Interviewer: What surface does the binder cover?

Designer: A largely greasy patch built mostly from helices, with lysines around its rim and a loop at one edge. It belongs to bacterial NADH-quinone oxidoreductase subunit E, part of a respiratory-chain enzyme. Every structure here, and every gain, loss or null result, is a computer estimate, not a laboratory measurement, so whether any of these designs really binds is unknown.

Interviewer: Here are the two starting sequences.
Target: MKVSFSPKALKEFNSFEGLFDNPKSRLLPTLHLAQREFGHLSTEVIDYVAALLNLPSAKVMQVASFYTMLHKKSVGKYEVTICTNITCAMMKSRELLAHTLKKLNVKEKDMTQDKKFTIRREECLGACDKAPALRINDTYYYNVTPEKLDKILESLPS
Starting binder, 65 residues: SEQRVYRIMFDFFFGNIWKNEAELRRELDEFRRQIKESGDFSDDELELFDELFEAADELIDEMYS

Predicted structure:
Amino acid sequence: MKVSFSPKALKEFNSFEGLFDNPKSRLLPTLHLAQREFGHLSTEVIDYVAALLNLPSAKVMQVASFYTMLHKKSVGKYEVTICTNITCAMMKSRELLAHTLKKLNVKEKDMTQDKKFTIRREECLGACDKAPALRINDTYYYNVTPEKLDKILESLPS
Amino acid sequence: SEQRVYRIMFDFFFGNIWKNEAELRRELDEFRRQIKESGDFSDDELELFDELFEAADELIDEMYS
């Protein structure tokens, strides 16, 4: 399966040239973007990032492995990313975020006490007819009401 | 908290991993000192930092071997 950044992710990636002059200095921001976009840093994702930056895949893999270890330890077993789209369903998406933080008794980006969940937001382009949208690790969910969210969270193994 | 320690270590590597080996080791040593001298961290957090600094040394050894 071919991996590629969405148009929004590509726009953010391209903005790094204005912020980071050295291609190697763009590596960590790009891996962070890729983790956010794909939910994982598989071999296919690593090769894609290496091609984008014209860096050796082996070097990218070394950095990605350490990044992945630090990231996994900084978040709960399930990283729930709620899309707070600013265009069409923003109020419902923000209400869903508030519901989730209250239900799980956790602040944004912090880990729940049982280490099961970390909740974050991001701006996702494009899917107004499918909002509110969220991602849990590498699985996407659309048209998510608070009731649907509760059922999804209850279905996830400890 | 442990989460804070991991995030701080990630931010350190974000800023420094592309320096040459000598510069990276110097920055790591200086960061170690800053963490210990800050007074901002519990004993448990300092112990975790020490574990992560050792892992960082091993990564650097692998990168430049």
Which residues make the contact?

Designer: Two of the binder's three helices do. On helix 1, F10 and F13 sit on the target's F66, Y67 and L70, F14 reaches target L28, and Y6 lies on target K73 and S74. I17, in the loop that follows, also meets L28. On helix 3, L59 rests on F66. The starting binder is the first parent sequence.

Interviewer: Take R7→Y with F14→V, both on helix 1. If the parent sequence acquires them, which way does binding move?

Designer: R7 lies against target K109, and F14 covers target L28. Downward, most likely, is the prediction, so the parent sequence stays. The variant's model is too uncertain to show new contacts. One inference is that valine offers L28 less surface than phenylalanine, but the two edits aren't separated.

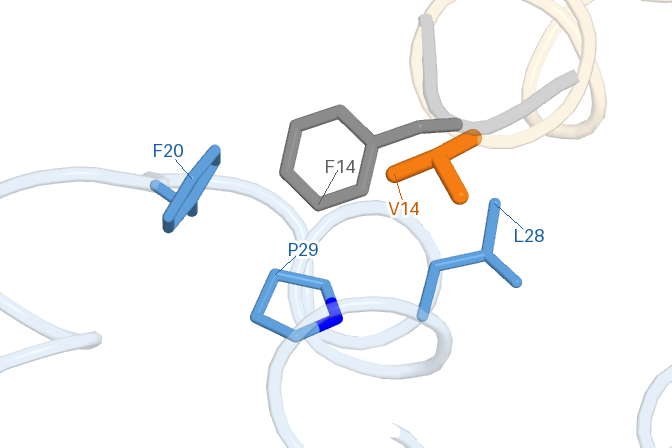
F14→V on the binder, laid onto the earlier design's pose, near target F20, L28 and P29, with the old side chain gray, the new one orange and the target blue. Dashes in these pictures mark polar contacts in a single prediction; only those that persist from model to model count as bonds in the text.

Interviewer: Should Y6→L and E62→S go into the next round?

Designer: Y6, on helix 1, covers target K73 and S74; E62, on helix 3, just grazes target Q62. No: the pair is predicted to undermine binding, and the parent sequence is unchanged. The modelled placement is unreliable, so no replacement contacts can be named. Leucine lacks tyrosine's ring and hydroxyl, which may matter, though E62→S could share the blame.

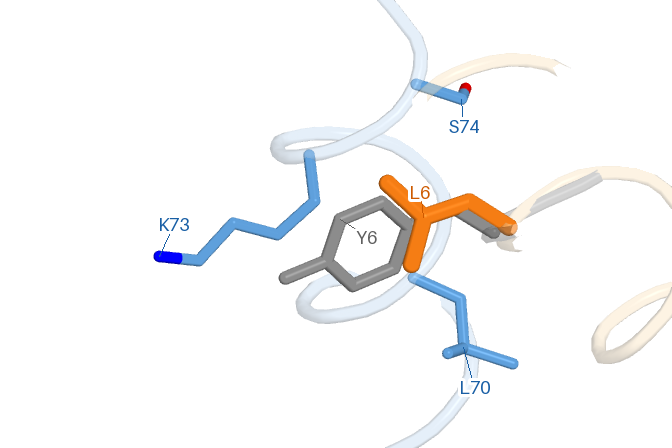
Y6→L on the binder, laid onto the earlier design's pose, near target L70, K73 and S74.

Interviewer: L59→N is a single edit on helix 3. Is it worth keeping?

Designer: L59 packs against target F66, in the greasy part of the patch. No, predicted binding declines with it, and the parent sequence stands. No trustworthy contact emerges for N59. The likely reason is polarity: asparagine is a poor partner for a phenylalanine ring.

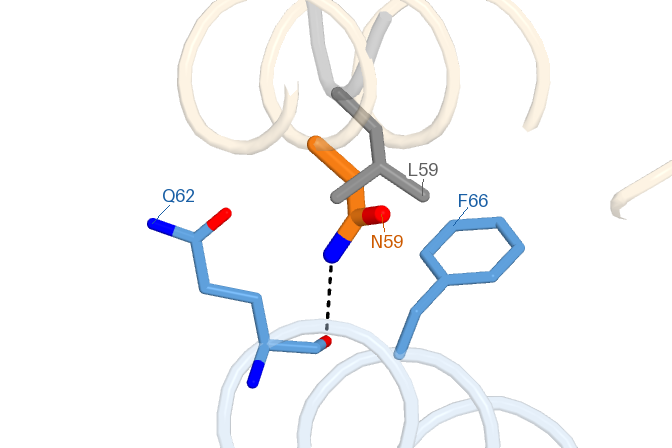
L59→N on the binder, near target Q62 and F66.

Interviewer: How do F10→I and M63→D, together, change affinity?

Designer: F10, mid-helix 1, lies on target Y67 and L70. M63, near the end of helix 3, has no steady contact in this model. The pair probably lowers affinity, by prediction, and isn't carried forward. The new pose can't be relied on. Isoleucine is greasy but not aromatic, so losing the ring may hurt; the new charge at 63 may too.

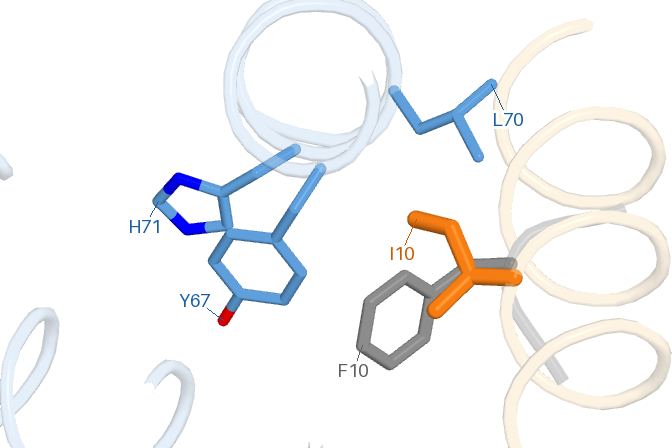
F10→I on the binder, laid onto the earlier design's pose, near target Y67, L70 and H71.

Interviewer: What about F10→V and F14→V? Does that variant improve on the parent sequence?

Designer: The old side chains cover target Y67 and L70 from position 10, and L28 from position 14. No, predicted binding has declined, so both phenylalanines stay. The model doesn't settle on an interface for the valines. Two aromatic rings go at once, which probably leaves the patch less well covered.

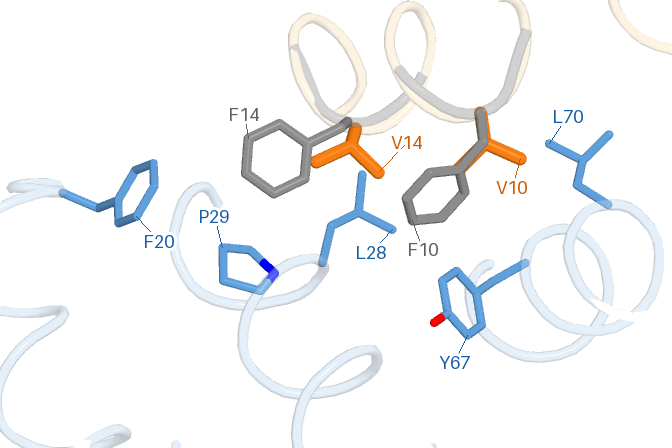
F10→V and F14→V on the binder, laid onto the earlier design's pose, near target F20, L28, P29, Y67 and L70.

Interviewer: W18→Q stands alone, in the loop after helix 1. Does it improve or spoil binding?

Designer: W18 has no steady target contact in the parent model. Even so, the edit is predicted to spoil binding, and W18 stays. Q18 has no dependable position either, so the contacts don't explain the result. Trading a large aromatic for a polar side chain is the obvious suspect, no more.

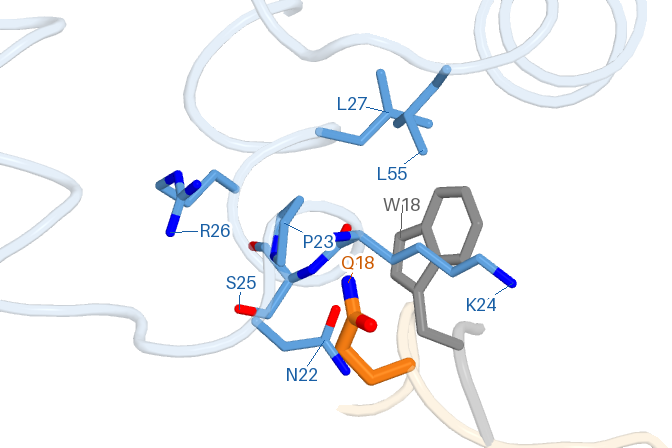
W18→Q on the binder, laid onto the earlier design's pose, near target N22 to L27 and L55.

Interviewer: Suppose the parent sequence takes I17→V and M63→K. Which direction?

Designer: I17 touches target L28 from the loop; M63 still has no steady partner. Downward, most likely, according to the prediction, and neither edit is kept. The variant's contacts can't be read with confidence. Valine is slightly smaller than isoleucine, and lysine brings a charge to 63, but nothing here tells their effects apart.

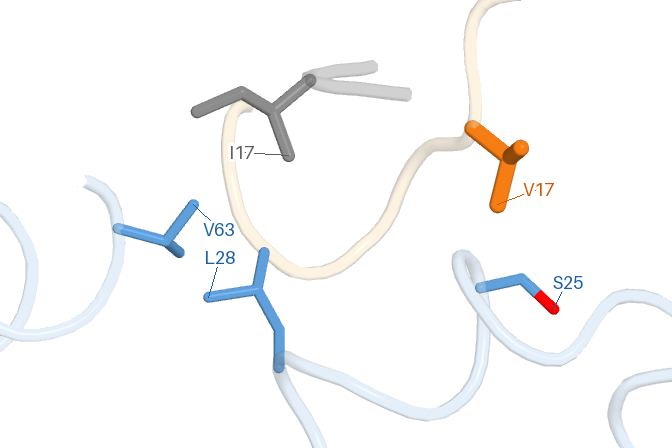
I17→V on the binder, laid onto the earlier design's pose, near target S25, L28 and V63.

Interviewer: Next come three edits: Q3→L, Y6→E and I17→M. Do they belong in the next round?

Designer: Q3's side chain hydrogen-bonds to the backbone of target S74 and packs there too. Y6 covers K73 and S74, and I17 meets L28. No; the set is expected to undermine binding, and the parent sequence holds. No firm contacts replace the old ones. Losing the aromatic at position 6 is one plausible cause among three edits.

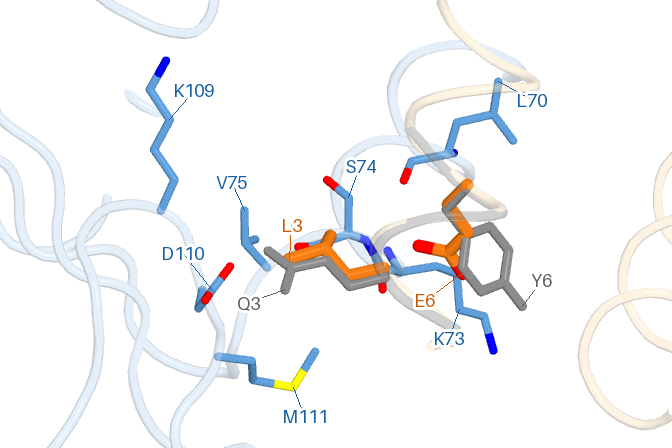
Q3→L and Y6→E on the binder, laid onto the earlier design's pose, near target L70, K73, S74, V75, K109, D110 and M111.

Interviewer: And Q3→W with W18→F? Would that variant be worth adopting?

Designer: Q3 holds S74 as before, and W18 still lacks a steady contact. Yes, predicted binding improves, and both edits enter the parent sequence. W3 now packs on target D110 and M111, while F18 packs on F16, F20 and P29. Binder Y64 also gains contact with K24. Two aromatics with broad surfaces probably help, though their shares are unknown.

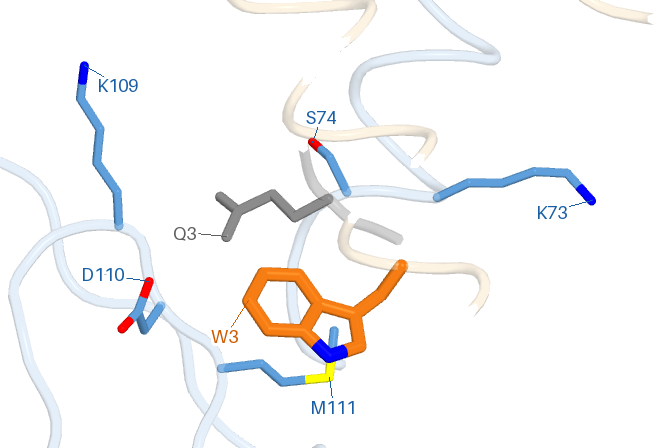
Q3→W on the binder, near target K73, S74, K109, D110 and M111.

Interviewer: How do R7→I, M63→D and S65→A alter affinity for the target?

Designer: In the new parent model, R7 packs on target S74, M63 packs on L28 and V63, and the backbone of S65 hydrogen-bonds to K24. The variant probably lowers affinity, and the predicted drop is large; all three edits are dropped. Its interface can't be placed with confidence. A negative charge at 63, facing greasy L28 and V63, is a likely contributor, but the edits came together.

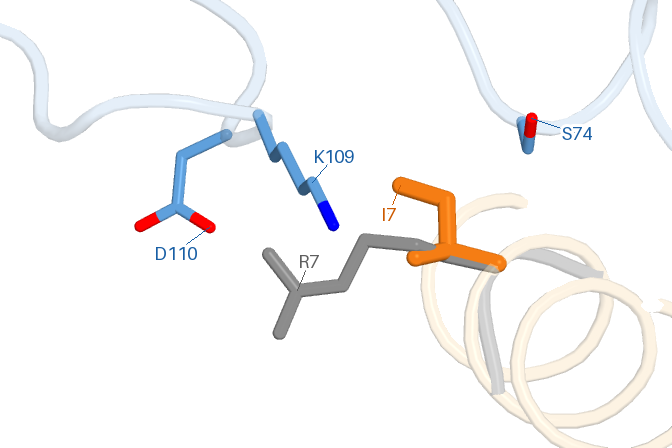
R7→I on the binder, laid onto the earlier design's pose, near target S74, K109 and D110.

Interviewer: E62→F is alone this time. Has binding improved over the parent sequence?

Designer: E62 packs on target Q62, and its backbone hydrogen-bonds to target K59. Yes, the predicted improvement is large, and F62 joins the parent sequence. F62 keeps the backbone bond and packs on both K59 and Q62. Elsewhere, F18 reaches L19, and the backbones of M63 and S65 bond to K59. The larger, uncharged side chain probably covers more of the target here.

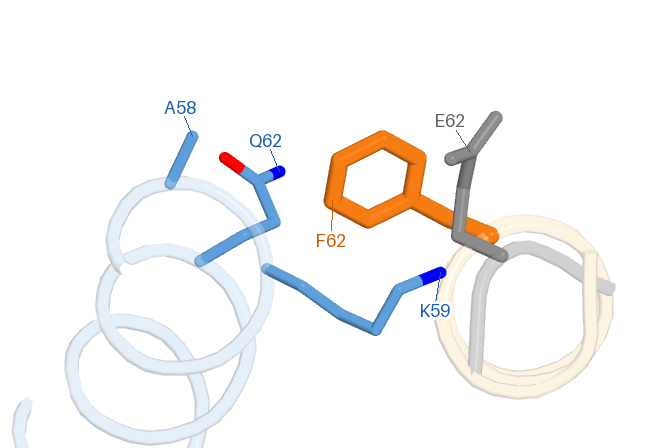
E62→F on the binder, near target A58, K59 and Q62.

Interviewer: Y6→N and F14→V: improvement or damage?

Designer: Y6 now packs on target M69, L70, K73 and S74, and F14 packs on H32 and Y67. The pair is predicted to spoil binding, so the parent sequence stays. N6 keeps only K73, and V14 only H32. F10 gains S74, while L59 loses Q62. Both new side chains are smaller and cover less, which probably outweighs that gain.

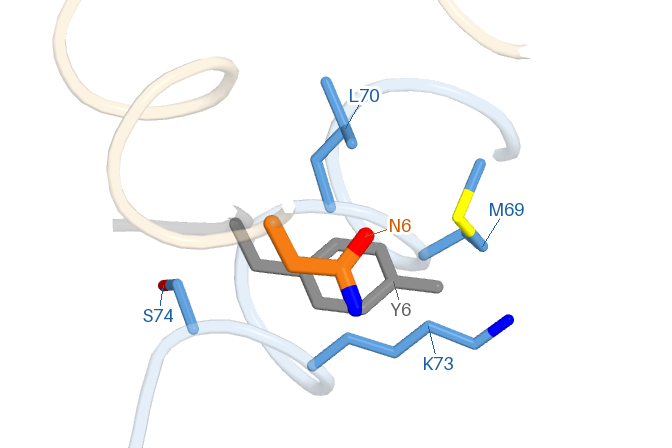
Y6→N on the binder, near target M69, L70, K73 and S74.

Interviewer: If the parent sequence acquires A55→G, on helix 3, where does binding go?

Designer: A55 packs on target F66. Probably nowhere: predicted binding stays flat, and the parent sequence keeps its alanine. G55 has only a marginal contact with F66. The edit removes a single methyl group, so a small effect is plausible.

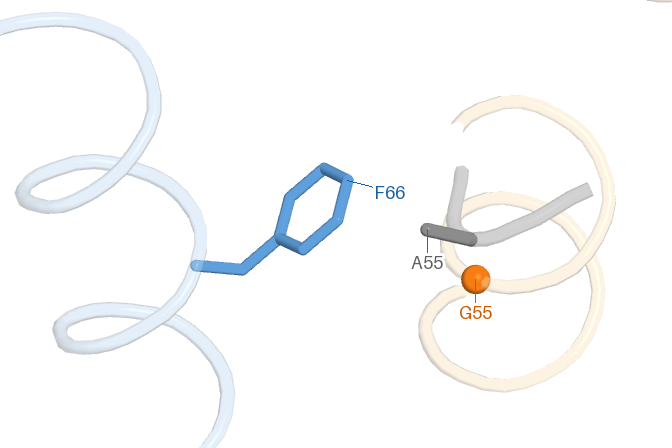
A55→G on the binder, near target F66.

Interviewer: Should G15→A, I17→M and Y64→F go forward together?

Designer: G15 has no steady target contact. I17 packs on L28, P29 and H32. Y64 packs on K24 and S25 and hydrogen-bonds to S25. No, the set is predicted to undermine binding, and none of it is kept. A15 still touches nothing steadily, M17 loses P29, and F64 keeps its packing but not its hydrogen bond. M63's backbone bond to K59 goes too. Phenylalanine lacks tyrosine's hydroxyl, a possible cause that the other edits blur.

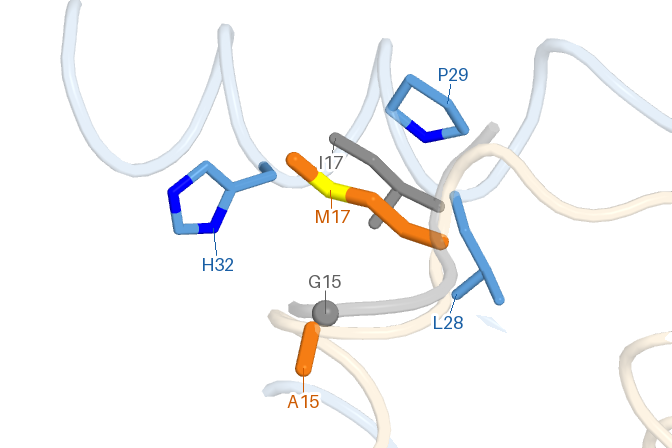
G15→A and I17→M on the binder, near target L28, P29 and H32.

Interviewer: Is the variant with F10→Y, F14→E and D40→E worth keeping?

Designer: F10 packs on Y67, L70 and H71, F14 on H32 and Y67, and D40, in a loop, on nothing steady. Yes, predicted binding improves, and all three edits are carried forward. Y10 keeps its predecessor's contacts. E14 trades packing for hydrogen bonds to H32 and Y67, and E40 remains without a steady contact. Those polar partners may suit E14, but no single edit earns the credit.

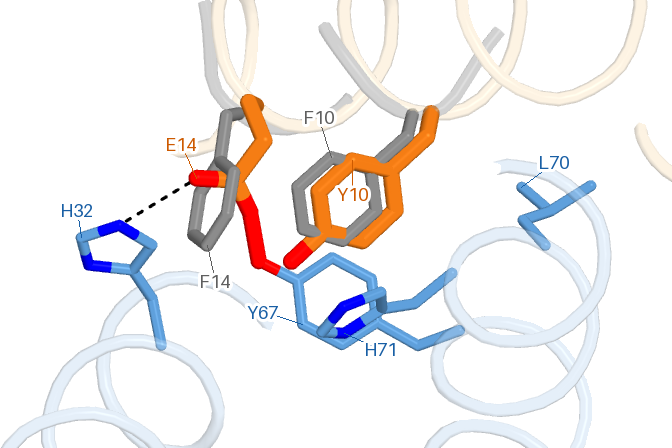
F10→Y and F14→E on the binder, near target H32, Y67, L70 and H71.

Interviewer: How do I17→M, E27→D and L59→V change affinity?

Designer: I17 packs on L28, P29 and H32; L59 packs on Q62, V63 and F66; E27, on helix 2, has no steady contact. The set probably leaves affinity unchanged, by prediction, and the parent sequence is kept. M17 holds all three contacts, V59 loses Q62, and D27 touches nothing steadily. Y10 gains a hydrogen bond to Y67, and A56 packs on F66, but E14 now packs on H32 without its hydrogen bonds. Those gains and losses may roughly cancel.

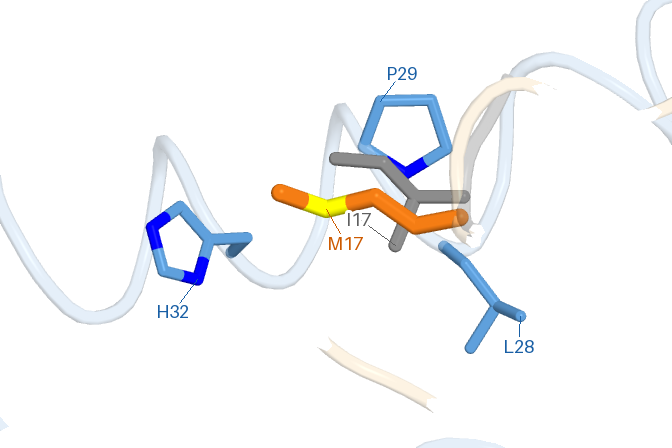
I17→M on the binder, near target L28, P29 and H32.

Interviewer: Which design is best overall?

Designer: The variant that brought in Y10, E14 and E40, on top of W3, F18 and F62. It is predicted to bind far better than the starting binder.
Best design: SEWRVYRIMYDFFEGNIFKNEAELRRELDEFRRQIKESGEFSDDELELFDELFEAADELIDFMYS

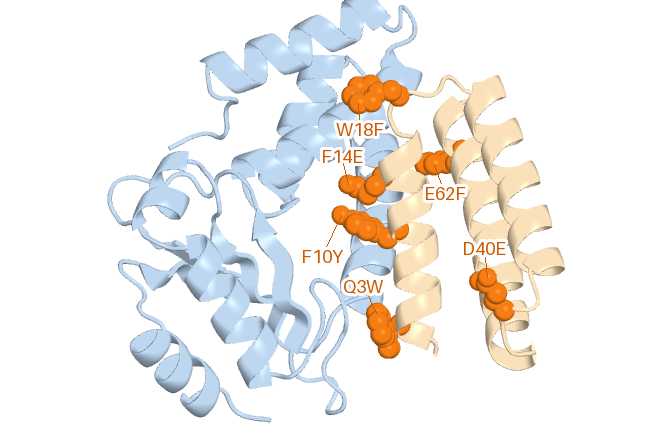
The whole complex, with the target pale blue, the binder pale orange, and the side chains that differ from the start as orange spheres.

Interviewer: What does this target want from a binder?

Designer: The predictions favor aromatic side chains along helix 1. Position 6 prefers tyrosine over leucine, glutamate or asparagine, though each was tried alongside other edits. Position 10 does well with phenylalanine or tyrosine over Y67 and L70, while isoleucine and valine appear only in weaker variants. Position 14 seems to accept either an aromatic or a glutamate that can hydrogen-bond to H32 and Y67; valine sits in losing combinations each time.

At the edges, tryptophan at 3 and phenylalanine at 18 arrive together, so their credit is shared. The clearest single gain is phenylalanine at 62, against K59 and Q62.

On helix 3, position 59 wants a greasy side chain facing F66: asparagine alone is predicted to hurt, while valine appears in a neutral variant. Position 63 probably wants to stay uncharged beside L28 and V63, although its charged edits always had company. Position 55 tolerates glycine.

What to avoid, then, is polarity against F66 and shrinking the aromatics that cover the patch.